# Side-chain preferences of an antibody Fv against plant diphthamide biosynthesis protein 3

A proline set between two cysteines marks the site examined here on diphthamide biosynthesis protein 3 from Viridiplantae. The binder is an antibody Fv. All structures and binding calls below come from prediction, and none from experiment.

Target sequence: MSYDEVEIEDMEWSEELQAFTYPCPCGDLFQITKEELCLGEEIARCPSCSLFITVVYNPEDFAADPTPDPNSRKKPSPVAVA

Starting Fv: VH: QVQLQESGPGLVKPSETLSLTCTVSGGSISLDHHSWGWIRQPPGKGLEWIGSIHYREIAFYNPSLKSRVTISVDTSKNQFSLKMNSMTAADTAVYYCARRGTKIYKPGTRRRVVDFDYWGQGTLVTVSS VL: QSALTQPPSVSGAPGQRVAISCTGSSANIDVGFPVHWYQQLPRTAPKLLIYGNIYRASGVPDRFSGSQSGTSASLVITGLQPEDEADYFCQSFDVEEIMKVFGTGTKVTVL

Co-folded model of the target and the binder:
């Protein structure tokens, strides 16, 4: 059972990890890579404990189109190319 | 070196609110992937985690204290703070602030976790009328 | 429960080996989950001693070692020295209570 459900827009991109991250209550970071998202993965796992979160995102943002930097979509509401 | 220092009153009356501040020097709360915690120790007893806060102001609390505890960050002052309502004699303790260390690995590599690697000196808070 | 169980005290003569157990449950000590150890000298703040089950913090002598097996962890001090006389606490994260938990503490006495 996931600890929480988190919108991908509330996660932080890490260049070092090449992954979206979110704070885990254990002190580590839940992580899900762009590659995992492109494969349809929804689970971001903590590497230091057994907690995981469900990542809520539009699958089409990561479909097998080779363009996608998820940051290029900017996440404020309303969505605009700024 | 990162240094942490607690400040605040040493005496609190029953039912009042405790406010403590931890000042961080030698590092930046806002530019760091560390998290920042509060731990207390009643005299002659063990350690109890109160809560921790990440620099994005995402906080986690000990469930037994959560209803009366708030932890916050002031990045402009490089400080984080503890507020605890409804103090009683059972809350008399030395209060420590601490940093939780982490290491970043390449994607897919298990990260080595360093927990409370720097501690303040502690401040005794006595709850008495 | 919200605490890891440690013996209240252990003792040894200088040069001897002492071991401190830290017993939890599958919610807080399990294979691959880090257990940390802190040393608290009299009237001082705790100091990180062992992190991630087995790794010594900076400046910690190699006579200190940690291990983890099943739902228990252990801190071993070999070559016991008078300055090792202190309180020792283990610490882990409990995934059911969603909180950090410390052990009950062990006083090491050097005879």

Numbering runs sequentially along each chain rather than following an antibody scheme. Binder residues are marked heavy or light, and all others belong to the target.

Initially, CDR-H2 covers D10, E12 and the stretch from Y22 to that proline, P25. CDR-H3 reaches E16, G27, D28, P47 and S48, while the light chain meets Y3, P25, C26 and the loop from S48 to L51. Each trial mutates the running best, and only improvements are carried forward.

## Trial 1

Heavy H54I/I58W/I104H scores far below the starting design. Beforehand, heavy H54 rests against P23, heavy I58 against Y22 and P23, and heavy I104 against E16. The variant cannot be placed reliably on the target, so its contacts are unknown. Tryptophan may be too bulky beside Y22 and P23, but no mutation is tested alone.

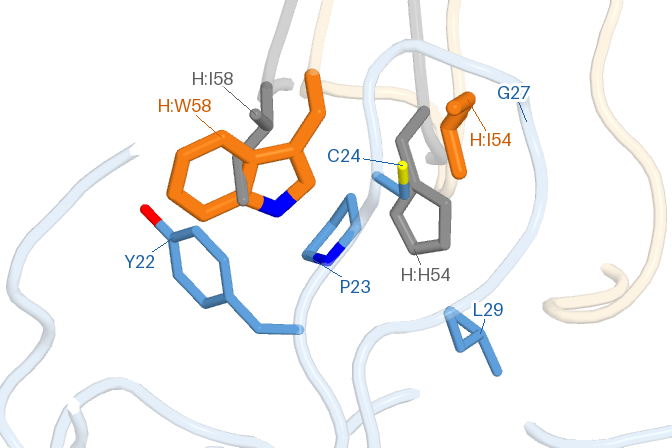
Heavy H54I/I58W near Y22, P23 and C24, with old side chains in gray, new ones in orange and target residues in blue. Only one of the repeated predictions is pictured each time, with dashes for its possible hydrogen bonds; the text counts only contacts that most of the models share.

## Trial 2

Heavy F60Y with light F93W gives a predicted loss. Heavy Y60 keeps the phenylalanine's contacts from P23 to P25, adding Y3 and a hydrogen bond to the P23 backbone. Light F93 spans both cysteine-bearing loops, whereas tryptophan retains P25 and C26 but gives up C49 and L51. Light P34 also leaves S48. Reduced coverage of that second loop plausibly outweighs the new bond.

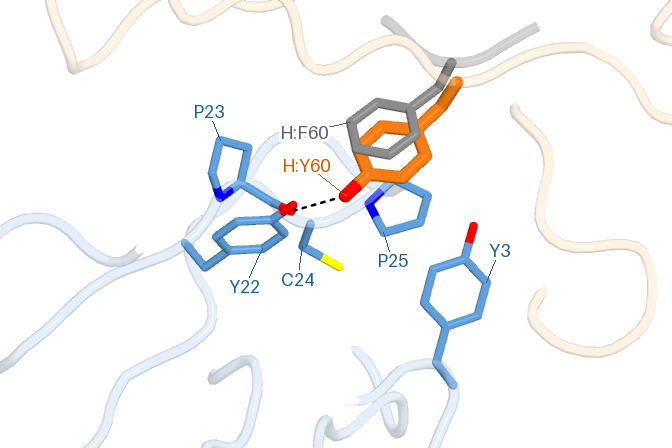
Heavy F60Y beside Y3, P23, C24 and P25.

## Trial 3

Heavy R56Y/I58W with light V95M comes out far behind in the prediction. The mutations replace an arginine that hydrogen-bonds to the D10 backbone, an isoleucine on Y22 and P23, and a valine on C49 and L51. No dependable model of the complex emerges. Heavy I58W, shared with trial 1, is a suspect, though unproven.

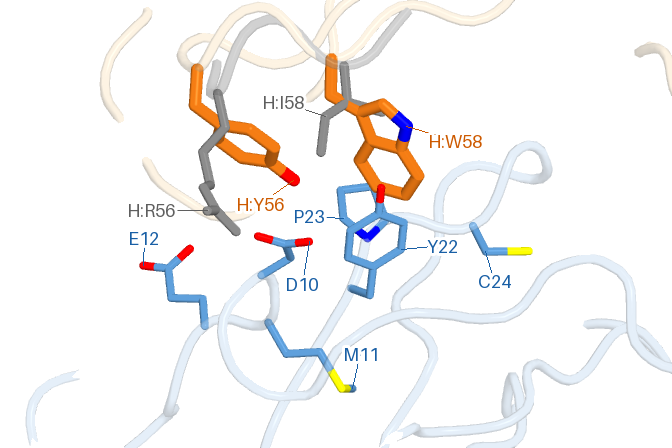
Heavy R56Y/I58W laid onto the earlier design's pose, near D10, E12, Y22 and P23.

## Trial 4

Heavy Y55L/R56Q is predicted to diminish binding. Heavy Y55 lies against E12, while leucine finds no lasting partner. Heavy Q56 exchanges the arginine's bond to the D10 backbone for one to E12. Elsewhere, heavy R111 loses its salt bridge with D28, and heavy D32 comes close to E12. Losing the aromatic contact and bringing carboxylates together may both contribute.

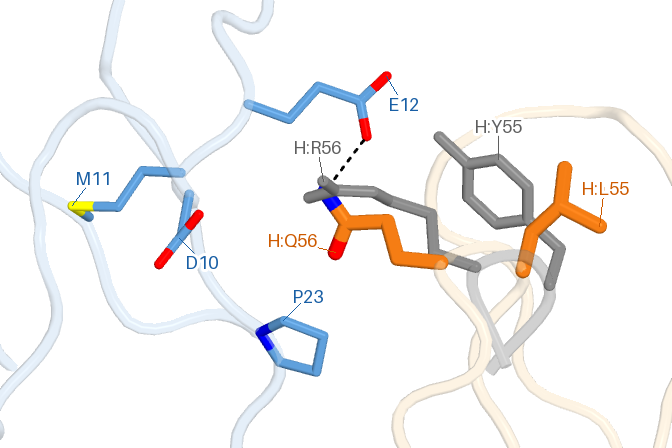
Heavy Y55L/R56Q with D10, E12 and P23.

## Trial 5

Heavy T102L/R110A with light F93Y produces a large predicted loss. Neither heavy residue engages the target consistently in the starting design, whereas light F93 sits among P25, C26, C49 and L51. A hydroxyl could be costly in that largely nonpolar patch, but the variant's placement is too uncertain to check this.

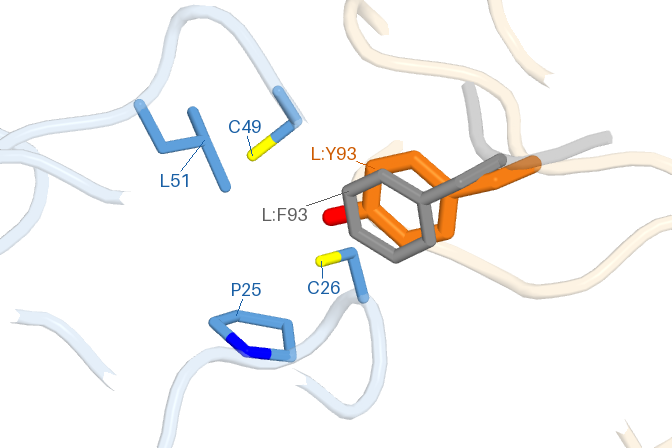
Light F93Y among P25, C26, C49 and L51.

## Trial 6

Heavy R56L/K106E/R112N is a better predicted binder and becomes the running best. Heavy L56 trades the arginine's contacts with D10 and E12 for Y22, whose ring suits a nonpolar neighbor. Heavy Y55 now also lies against Y22 and hydrogen-bonds to its backbone.

In CDR-H3, heavy E106 drops the lysine's faint contact with E16 and L17, while the backbones of heavy N112 and heavy R110 bond to D28 and Q31, respectively. The salt bridge from heavy R111 to D28 disappears, so it seems dispensable. Closer packing around Y22 and the backbone bonds are both plausible sources of the gain.

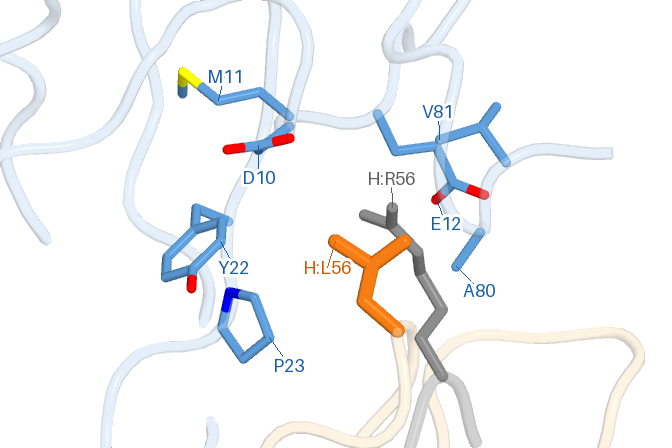
Heavy R56L near D10, E12, Y22 and P23.

## Trial 7

Heavy Y55D/R100M scores below the running best. Heavy Y55 contacts E12, Y22, P23 and L29 and hydrogen-bonds to T21 and the Y22 backbone. Aspartate replaces all of this with a negative charge near E12. Heavy M100 lacks the arginine's bond to the G27 backbone and only grazes C26 and G27. Either change could explain the loss, which a new bond from heavy H54 to the C24 backbone does not offset.

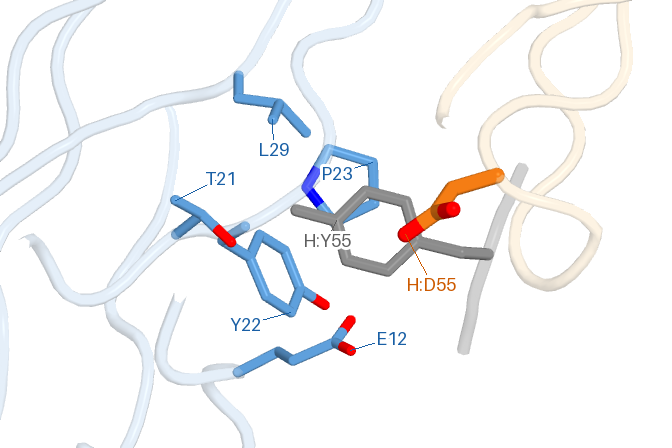
Heavy Y55D with E12, T21, Y22, P23 and L29.

## Trial 8

Heavy R110N/V113S with light F93M is a far poorer predicted binder. Heavy N110 loses the backbone bond to Q31, and heavy S113, like the valine, only brushes S48. Light M93 keeps P25 and C26 but not C49 or L51, echoing trial 2. The Fv also shifts, separating heavy L56 from Y22 and breaking hydrogen bonds from heavy H33 to E12 and heavy R111 to P47. The phenyl ring may help hold the binder in register, although its effect is not isolated.

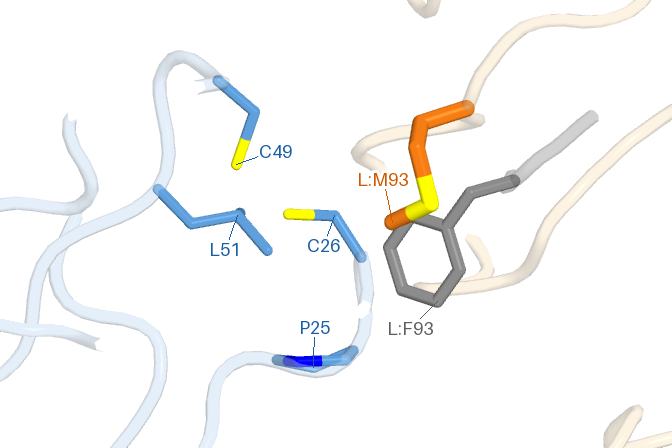
Light F93M beside P25, C26, C49 and L51.

## Trial 9

Light G32T/V95E leaves predicted binding about unchanged and is not retained. Light T32 loses the glycine's marginal contact with S48. Light E95 keeps C49 and exchanges L51 for hydrogen bonds to the side chain and backbone of S50. These polar gains may balance the losses, which include heavy R110 at Q31 and light P34 at S48.

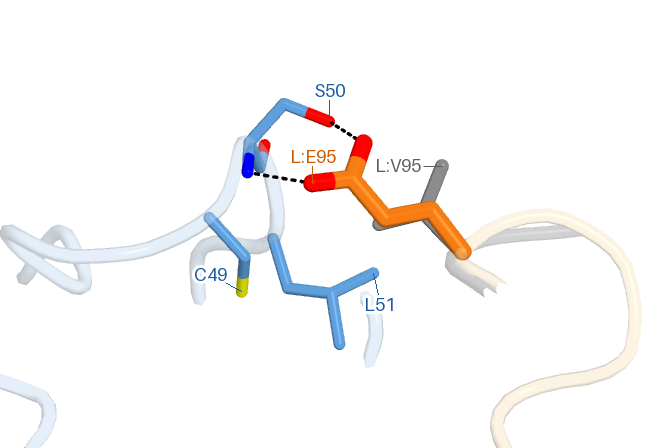
Light V95E alongside C49, S50 and L51.

## Trial 10

Heavy H54S/N112R with light F33P scores roughly level with the running best, which stands. Heavy S54 still meets P23 and light P33 still meets C49, although light P34 leaves S48. The restored heavy R112 keeps the backbone bond to D28 and adds contact with D28 and L29. That bond therefore does not need asparagine, and the largely preserved contacts fit the neutral result.

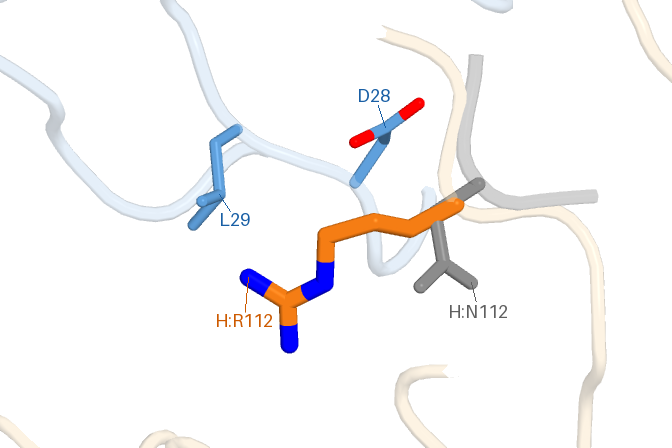
Heavy N112R next to D28 and L29.

## Trial 11

Heavy R110I with light F33P comes out ahead in the prediction, and both mutations are carried forward. Heavy I110 gives up the backbone bond to Q31 and settles against P47, pairing a branched hydrocarbon with a nonpolar ring. Light P33 only skims S48 and C49, where phenylalanine lay against C49, and light P34 again leaves S48. The P47 contact is the likelier source of the gain, but neither mutation is tested alone.

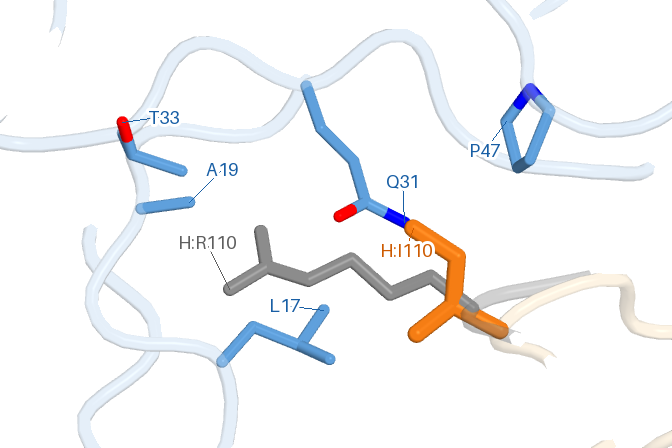
Heavy R110I near Q31, T33 and P47.

## Trial 12

Heavy F60V/D115Y with light G32S is predicted to diminish binding sharply. Heavy F60 covers Y3, P23, C24 and P25, of which valine reaches only P25. Heavy Y55 also loses its hold on T21 and Y22. Heavy position 115 makes no stable contact either way, while light S32 gains bonds to the S48 and C49 backbones. Removing the broad ring probably loosens CDR-H2 more than those bonds can repay.

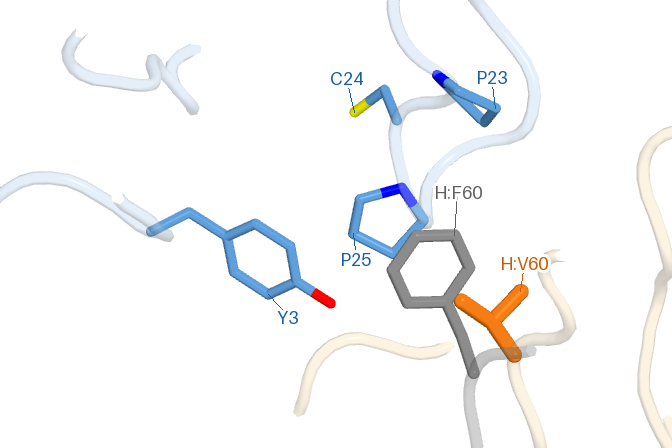
Heavy F60V with Y3, P23, C24 and P25.

## Trial 13

For heavy H33Y/Y55P with light K100Y, the predicted loss is large. Heavy Y33 lacks the histidine's hydrogen bond to E12, and heavy P55 keeps only P23 from the tyrosine's network. Light Y100 bonds to the backbone from P25 to G27, where lysine made only glancing contact, but heavy R100 leaves G27 and heavy I110 leaves P47. As in trials 4 and 7, removing heavy Y55 accompanies a loss, suggesting that this residue is hard to replace.

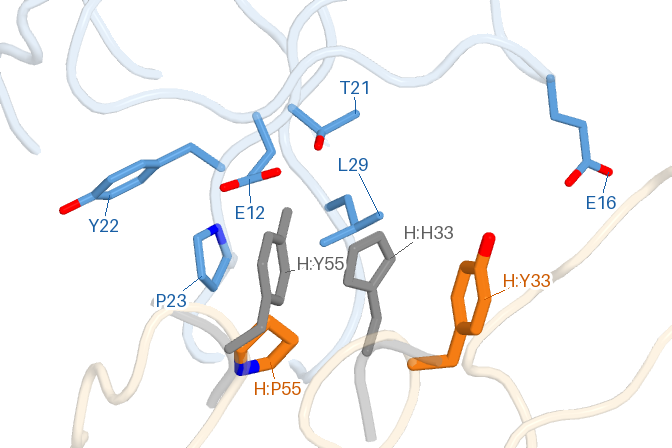
Heavy H33Y/Y55P near E12, E16, T21, Y22 and P23.

## Trial 14

Heavy H54Y with light G32L/F93W scores far below the running best. Heavy Y54 retains P23, while light L32 loses the slight contact with S48. Light W93 reaches P25, C26 and C49 but again misses L51. Heavy Y55 and heavy L56 both disengage from Y22, so the larger side chains may disturb the fit beyond their own positions.

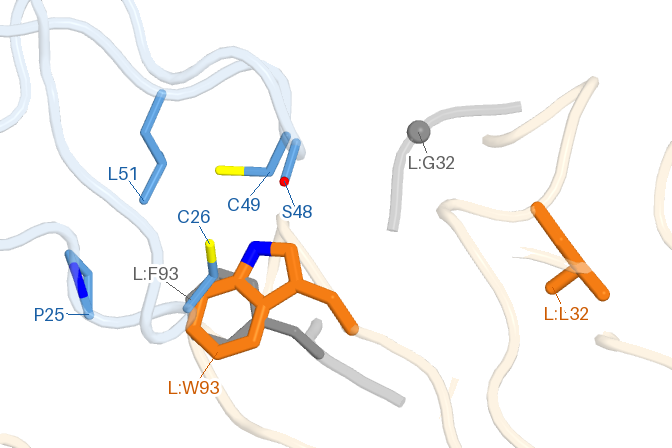
Light G32L/F93W with P25, C26, S48, C49 and L51.

## Trial 15

Heavy I58V/V114M makes little predicted difference and is not kept. Heavy V58 preserves the contacts with Y22 and P23, heavy position 114 remains without a consistent partner, and heavy L56 adds M11. A smaller branched side chain appears sufficient at heavy position 58.

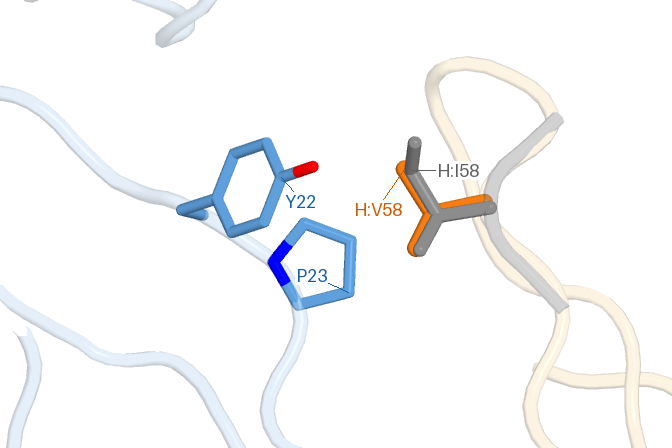
Heavy I58V beside Y22 and P23.

## The resulting design

The overall best is the trial 11 design, carrying heavy R56L/K106E/R110I/R112N and light F33P. It is a far better predicted binder than the start, and its interface is modelled with confidence.

Final Fv: VH: QVQLQESGPGLVKPSETLSLTCTVSGGSISLDHHSWGWIRQPPGKGLEWIGSIHYLEIAFYNPSLKSRVTISVDTSKNQFSLKMNSMTAADTAVYYCARRGTKIYEPGTIRNVVDFDYWGQGTLVTVSS VL: QSALTQPPSVSGAPGQRVAISCTGSSANIDVGPPVHWYQQLPRTAPKLLIYGNIYRASGVPDRFSGSQSGTSASLVITGLQPEDEADYFCQSFDVEEIMKVFGTGTKVTVL

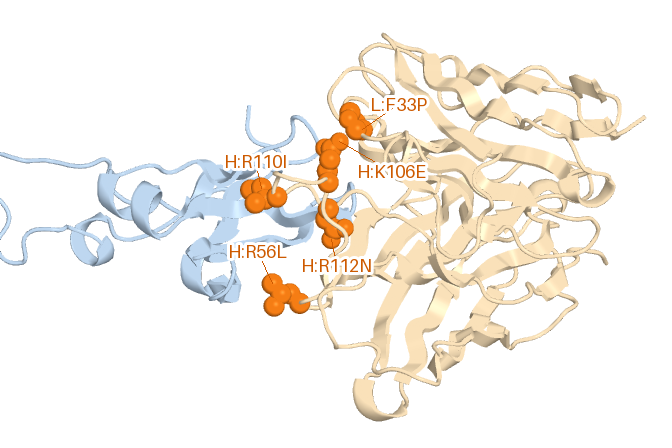
The final complex, with the target in pale blue, the binder in pale orange and side chains that differ from the start as orange spheres.

## What this target wants from a binder

The predictions favor aromatic rings of the right size around P23 and P25. Tyrosine at heavy 55 combines packing with hydrogen bonds to T21 and Y22. Phenylalanine at heavy 60 covers Y3 and P23 through P25, and phenylalanine at light 93 links P25 and C26 to C49 and L51.

Around them, the models favor aliphatic side chains: heavy L56 on Y22, isoleucine or valine at heavy 58, heavy I110 on P47, and light I98 on Y3, P25 and L51. Hydrogen bonds complete the interface, from heavy H33 to E12, from heavy R100 and heavy R111 to the G27 and P47 backbones, and from the backbone of heavy 112 to D28.

The predictions disfavor replacing heavy Y55 or light F93, shrinking heavy F60, putting tryptophan at heavy 58 and bringing acidic groups near E12. Extra hydrogen bonds do not rescue variants that lose the aromatic contacts. Because every trial combines mutations, these preferences for individual positions remain inferences.